# Side-chain changes in a minibinder against a Salmonella 3'-5' exonuclease

The target is a 3'-5' exonuclease from Salmonella enterica, a type of enzyme that removes nucleotides from the 3' end of a nucleic acid. Its binding site combines helices, strands and loops, and presents acidic, basic and hydrophobic side chains.

Target sequence: MTSSRVYLDTESTGLSPADDALLEIAITDDSGTPLLNTLICPPETFTAWPAAQAVHGITPAMVRDAPTLYALAPAIRAAVKDQDVIIYNAEFDAGFLGDLLAGAQSVQCWYAGLGPPRRRMVRVARRLVSAAP

Starting sequence of the 93-residue helical binder: SEEEDKKVRKILKKLFKRLLRFMRAVRKGELTPEEKELEYMRLRRKGKKLLKKHGKKFPEVFELFFLALDVGFAEDGASDEEIEAFEAFVNVL

Predicted structure:
């Protein structure tokens, strides 16, 4: 039914899970088929986000009638259940999605320095150069 | 197909060159905190879009991109060794 791996990305009002809110979530499977792709209506206290809007183009008007994160929770839980979830940056942490990812088989969150990422960066770069024709 | 791969590699090379410029700019202290944060968000978004489309075929290339983005965004920026290693791959990409 579902693949063993899903790709998750979000857009938000800013970079801080403590101070910011999600505005969009997309979850796709290995074949590129969307499992979830929706805007999110943030809490009422978020009325504008000009820096983030300059980057992703999501306006307050666009999210006004979108479902809340709370309303989306069952769909998010279903999409990640028993999956290896790939999230590509350090902006992800428990604060944005938190318990919603609890049913995942794994979550790849490599930015937070779960090892020495700087040494790994150089190692990967050098390996790729050696593999080039 | 080979033609599709060449097109994707060209797109990736442009993105990696932009990341290299970001790494250098942070290292040289040429960006305000606001400019650094904005460019980080832009690079992150572009990387996310391409990862979604091409990550399965180029997994190590995208791994490098996001590792380098994090290294470049670090408070002290990337070291000379880190920039040199990253640039070496950009040149053969």
């Amino acid at each position: 039914m579902t693949s063993s791996r899903v790709y998750l990305d979000t857009e938000s009002t800013g970079l801080s899970p403590a101070d910011d809110a999600l505005l969009e979530i997309a979850i796709t499977d290995d074949s590129g088929t969307p499992l979830l792709n929706t805007l999110i209506c943030p809490p009422e206290t978020f009325t504008a986000w000009p820096a983030a809007q300059a980057v992703h183009g999501i306006t307050p008007a666009m999210v006004r009638d979108a479902p809340t994160l709370y309303a989306l929770a069952p769909a998010i839980r279903a999409a990640v259940k028993d999956q290896d979830v790939i999230i590509y940056n350090a902006e992800f942490d428990a604060g944005f999605l938190g318990d919603l990812l609890a049913g995942a088989q794994s979550v790849q969150c490599w930015y937070a320095g779960l090892g020495p990422p700087r040494r790994r960066m150089v190692r990967v770069a050098r390996r790729l150069v050696s593999a080039a024709p | 197909s080979e033609e599709e791969d060449k097109k994707v590699r060209k797109i990736l090379k442009k993105l990696f060159k932009r990341l290299l410029r970001f790494m250098r700019a942070v290292r040289k202290g040429e960006l305000t905190p606001e400019e650094k944060e904005l460019e980080y968000m832009r690079l992150r978004r572009k990387g996310k879009k391409l990862l979604k489309k091409h990550g399965k075929k180029f997994p190590e290339v995208f791994e490098l991109f996001f590792l380098a983005l994090d290294v470049g965004f670090a408070e002290d920026g990337a070291s000379d060794e880190e920039i040199e290693a990253f640039e070496a791959f950009v040149n053969v990409l």

All complexes described here are computed models, and the binding outcomes are predictions from them, not measurements. Each mutant is made from, and compared with, the best design so far, called the parent sequence.

## 1. E37I, M41Y and A85E

This mutant is predicted to bind less tightly than the parent sequence. In the binder's helix 2, Ile37 loses the contact Glu37 makes with target Leu15, while Tyr41 keeps methionine's contacts with target Leu15 and Val55 and adds Gly14 and Ala52. In helix 4, Glu85 gains a salt bridge to target Arg126. More contacts evidently need not mean a better design.

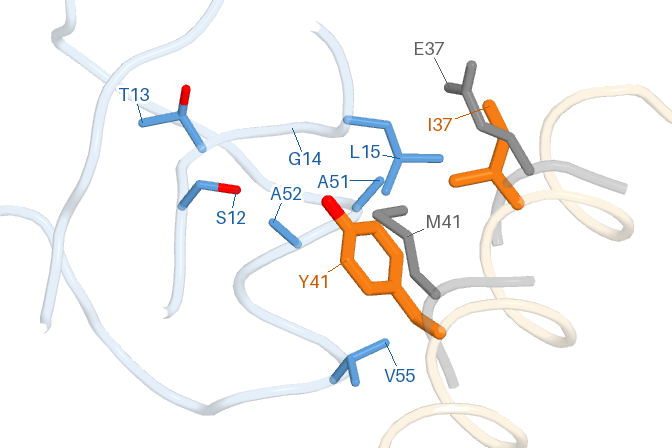
M41Y and E37I near target Gly14, Leu15, Ala52 and Val55, with old side chains gray, new ones orange and target residues blue. Throughout, dashed lines are the polar contacts of just the one model drawn; a bond that most other predictions lack is treated as absent in the text.

## 2. R42Q and A74L

After these changes, predicted affinity is on a par with the parent sequence. Binder Gln42 largely gives up arginine's contact with target Val55, while Leu74, in a binder loop, rests against target Arg118, which alanine only grazes. The effects may be small, or may cancel.

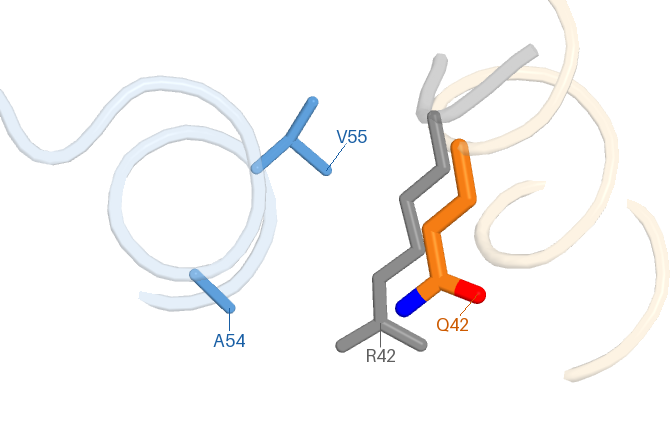
R42Q beside target Ala54 and Val55.

## 3. K48G and E60V

According to the model, this pair probably lowers affinity. Binder Lys48 lies against target Asp9, hydrogen-bonds to the Thr10 backbone and forms a salt bridge with Glu11; glycine does none of this. In helix 3, Val60 still touches target Leu128 but loses glutamate's salt bridge to Arg127. Either lost charge pair could be responsible, and glycine also tends to destabilize helices.

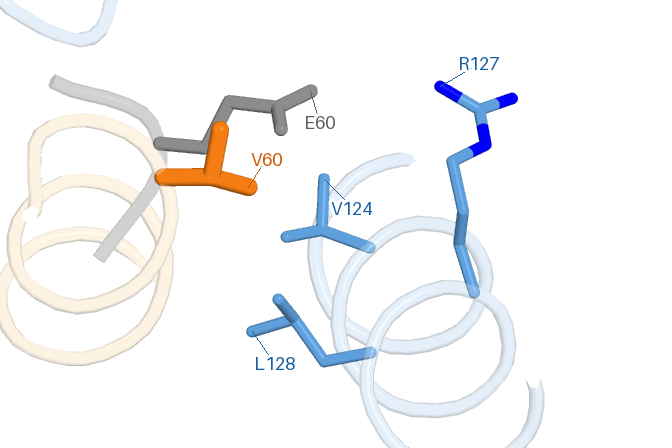
E60V beside target Val124, Arg127 and Leu128.

## 4. E37F and R44F

The double mutant is expected to bind more weakly than the parent sequence. Binder Phe37 adds target Gly14 and Phe92 to the existing Leu15 contact, and Phe44 adds target Tyr88 to Asn89. These added contacts do not explain the loss.

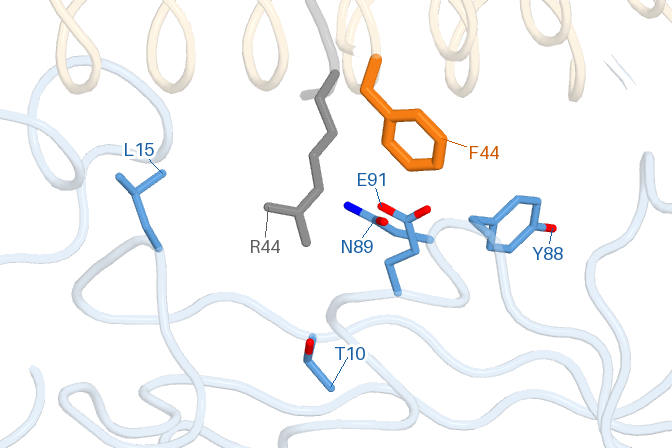
R44F near target Tyr88, Asn89 and Glu91.

## 5. D70N

With D70N, the binder shows a predicted gain in affinity. In helix 3, Asp70 merely rests against target Tyr111, whereas Asn70 hydrogen-bonds to it. The amide can donate hydrogen bonds, and removing a negative charge near target Glu91 may relieve repulsion. Elsewhere, binder Lys52 reaches target Tyr88, and binder Lys56 pairs with target Asp30. D70N is carried forward.

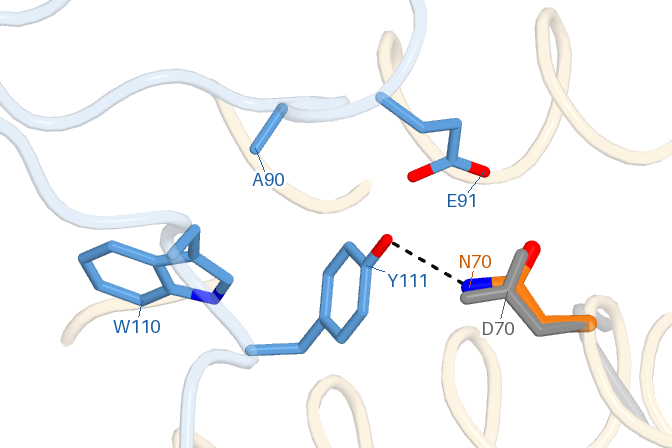
D70N near target Glu91, Trp110 and Tyr111.

## 6. R45H and A85D

The model suggests that these changes raise affinity. Binder His45 stays against target Val55 and His56, though it loses arginine's salt bridge to Glu11 and hydrogen bond to the Val55 backbone. Binder Asp85 trades alanine's contact with target Val122 for a salt bridge to Arg126. Glu85 forms that bridge in the poorer mutant 1, so it is no guarantee of improvement. Both changes join the parent sequence.

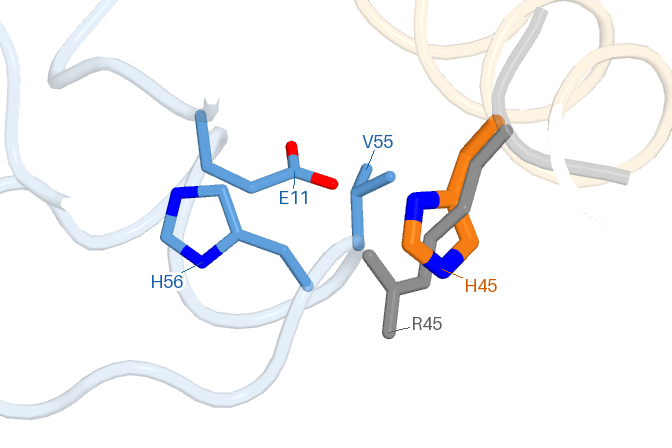
R45H beside target Glu11, Val55 and His56.

## 7. K52R and F89H

This mutant is predicted to bind far less tightly than the parent sequence. Binder Arg52 preserves lysine's salt bridge to target Asp9 and its contact with Tyr88. In helix 4, Phe89 covers target Leu128 and Val129, but His89 reaches only Leu128. A smaller, more polar ring on this hydrophobic patch is the likelier cause.

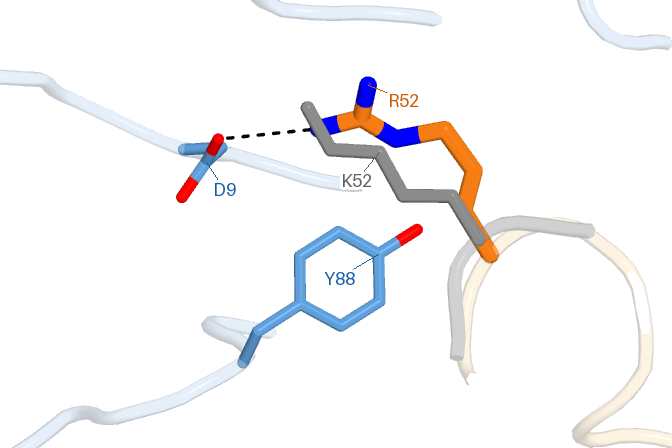
K52R beside target Asp9 and Tyr88.

## 8. E60D, A88P and F89D

After these changes, the binder shows a computed loss in affinity. Its Asp60 retains glutamate's contacts with target Arg127 and Leu128, and Pro88, like alanine, only brushes target Val129. Binder Asp89 leaves target Leu128 and Val129 for Ala125. Lost hydrophobic cover plausibly contributes, as may proline's strain on helix 4.

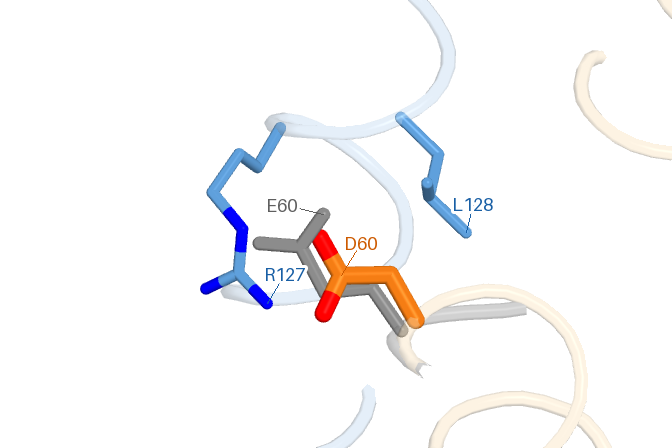
E60D beside target Arg127 and Leu128.

## 9. L51I

In the model, L51I probably leaves affinity unchanged. Both isomers, on binder helix 2, lie against target Tyr88 and Trp110, so this aromatic pair seems indifferent to where the side chain branches. The parent sequence keeps leucine.

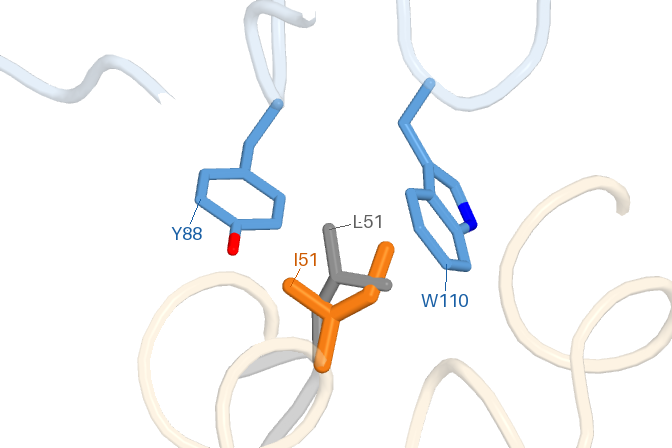
L51I against target Tyr88 and Trp110.

## 10. M41L, L51M and G77P

The triple mutant is expected to bind much more weakly than the parent sequence. Binder Leu41 keeps target Leu15 and Val55 but loses Ala51, while Met51 retains Tyr88 and Trp110. In the binder's loop, Pro77 loses glycine's backbone hydrogen bond to target Arg118, although neighboring Asp76 gains one. Proline may distort the loop, but its effect is not isolated.

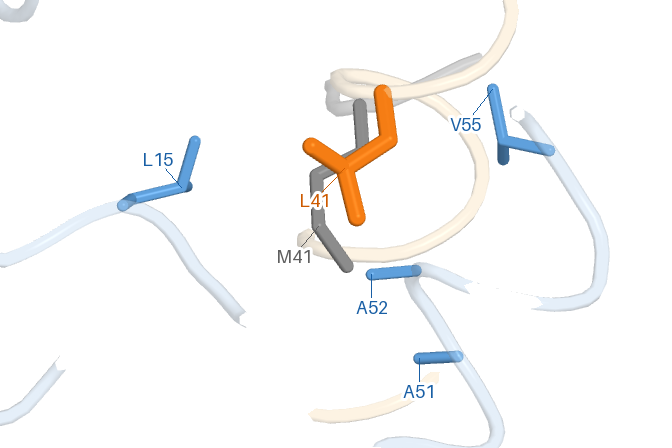
M41L near target Leu15, Ala51, Ala52 and Val55.

## 11. R42K, R44S and L51I

With these changes, predicted affinity rises above that of the parent sequence. Binder Lys42, like arginine here, hardly reaches target Val55, and Ile51 keeps leucine's aromatic partners. Binder Ser44 hydrogen-bonds to target Asn89, which arginine only leans on. Elsewhere, binder Lys48 gains a salt bridge to target Asp93, and the backbone of binder Pro59 bonds to target Trp110. Since L51I alone makes little difference, serine's new bond is a plausible but unproven cause. All three changes are retained.

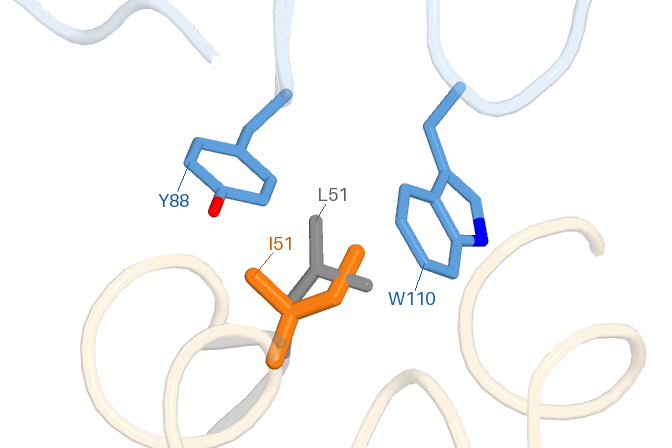
L51I with target Tyr88 and Trp110.

## 12. I51A and E82D

The model indicates that this pair probably reduces affinity. Binder Ala51 touches target Tyr88 but no longer Trp110. In helix 4, Asp82 keeps the salt bridge to target Arg118 and the Met121 contact and adds Val122, but lies less closely along Arg118. Binder Gly77 also loses its bond to that arginine. Either shortened side chain may reach too little of the target.

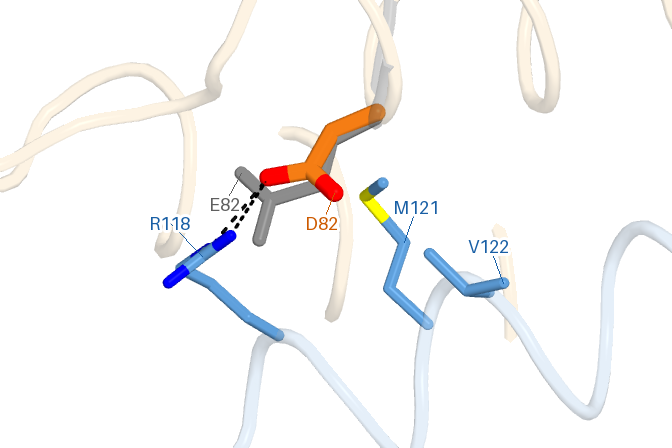
E82D near target Arg118, Met121 and Val122.

## 13. K42P and V92A

This mutant is predicted to bind far less tightly than the parent sequence. Binder Pro42 gains contact with target Val55 as binder Met41 loses it, suggesting that proline disturbs helix 2. Near the binder's C-terminus, Val92 covers target Val129 and Ala132, whereas Ala92 only skims Ala132. Both changes could contribute.

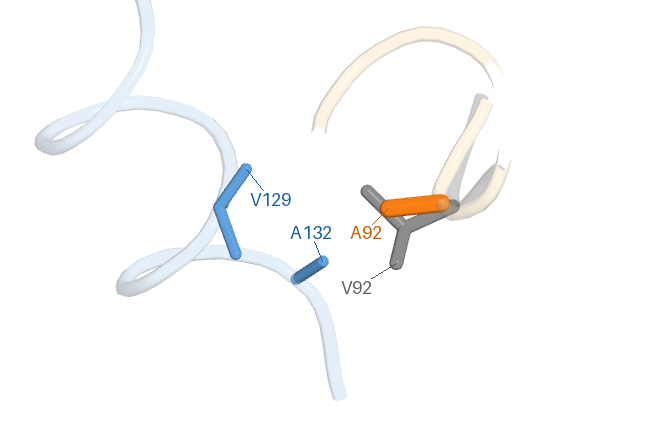
V92A beside target Val129 and Ala132.

## 14. K56P

After K56P, the binder shows a modelled loss in affinity. Its Lys56, in helix 2, holds target Asp30 through a salt bridge and a hydrogen bond to the backbone; proline makes no lasting contact. The loss may reflect those missing bonds, proline's backbone constraint, or both.

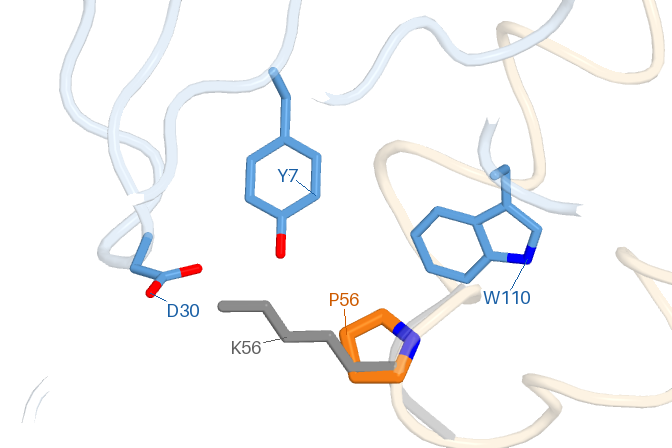
K56P near target Tyr7, Asp30 and Trp110.

## 15. D85Q

According to the model, D85Q probably does not alter affinity. Binder Gln85 loses the salt bridge to target Arg126 but still lies against it and adds Val122. The charge therefore seems dispensable, perhaps because the extra contact compensates. The parent sequence keeps aspartate.

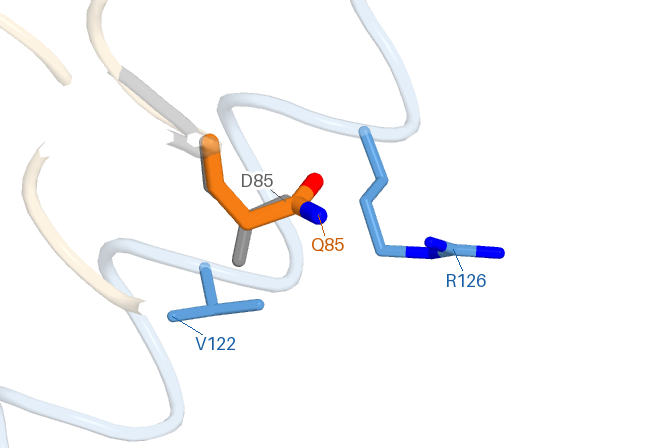
D85Q beside target Val122 and Arg126.

## 16. A74E, E82Y and F89Y

This mutant is expected to bind much more weakly than the parent sequence. Binder Glu74 loses alanine's faint contact with target Arg118. Binder Tyr82 adds target Pro117 but forfeits the Arg118 salt bridge, and Tyr89 shifts from target Val129 to Ala125 while keeping Leu128. All three replacements for binder Phe89 lose Val129 and occur in poorer mutants, which suggests its importance, although none is tested alone.

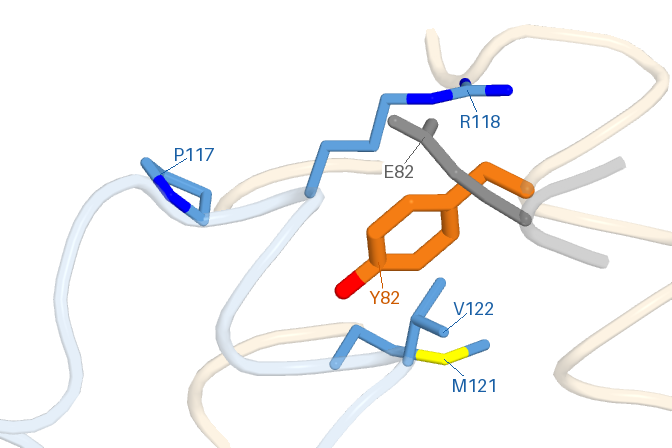
E82Y near target Pro117, Arg118, Met121 and Val122.

## What the target asks of a binder

The best design is mutant 11, which carries R42K, R44S, R45H, L51I, D70N and A85D. It is predicted to bind far better than the starting design, and its interface is modelled with confidence.

Final sequence: SEEEDKKVRKILKKLFKRLLRFMRAVRKGELTPEEKELEYMKLSHKGKKLIKKHGKKFPEVFELFFLALNVGFAEDGASDEEIEDFEAFVNVL

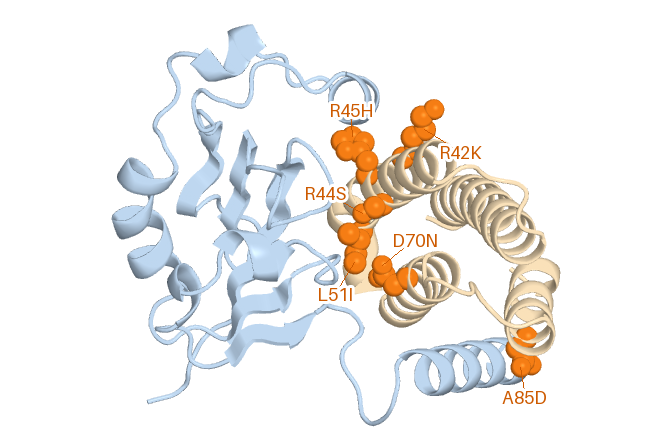
The final complex, with the target pale blue, the binder pale orange and side chains that differ from the start as orange spheres.

The predictions favor charge complementarity. Binder Lys48, Lys52 and Lys56 meet the acidic target residues Asp9, Asp93 and Asp30, while binder Glu60 and Glu82 meet target Arg127 and Arg118. Binder position 85, opposite target Arg126, accepts aspartate or glutamine. Around target Asn89 and Tyr111, neutral hydrogen-bonding side chains appear to suit: binder Asn70, the best-supported gain, and possibly Ser44. Binder His45 hydrogen-bonds to target Glu11 in the final model.

The predictions also favor keeping the hydrophobic contacts: binder Met41 on target Leu15 and Val55, leucine or isoleucine at binder position 51 on target Tyr88 and Trp110, and binder Phe89 and Val92 over target Leu128, Val129 and Ala132. Binder Leu64, Leu67 and Val71 surround target Met121 but remain untested.

They disfavor proline in the binder's helices or at Gly77, polar replacements for its Phe89, trimming its hydrophobic contacts to alanine, and adding bulk merely to touch more of the target. Most of these cautions rest on combined changes, so blame for any single residue remains an inference.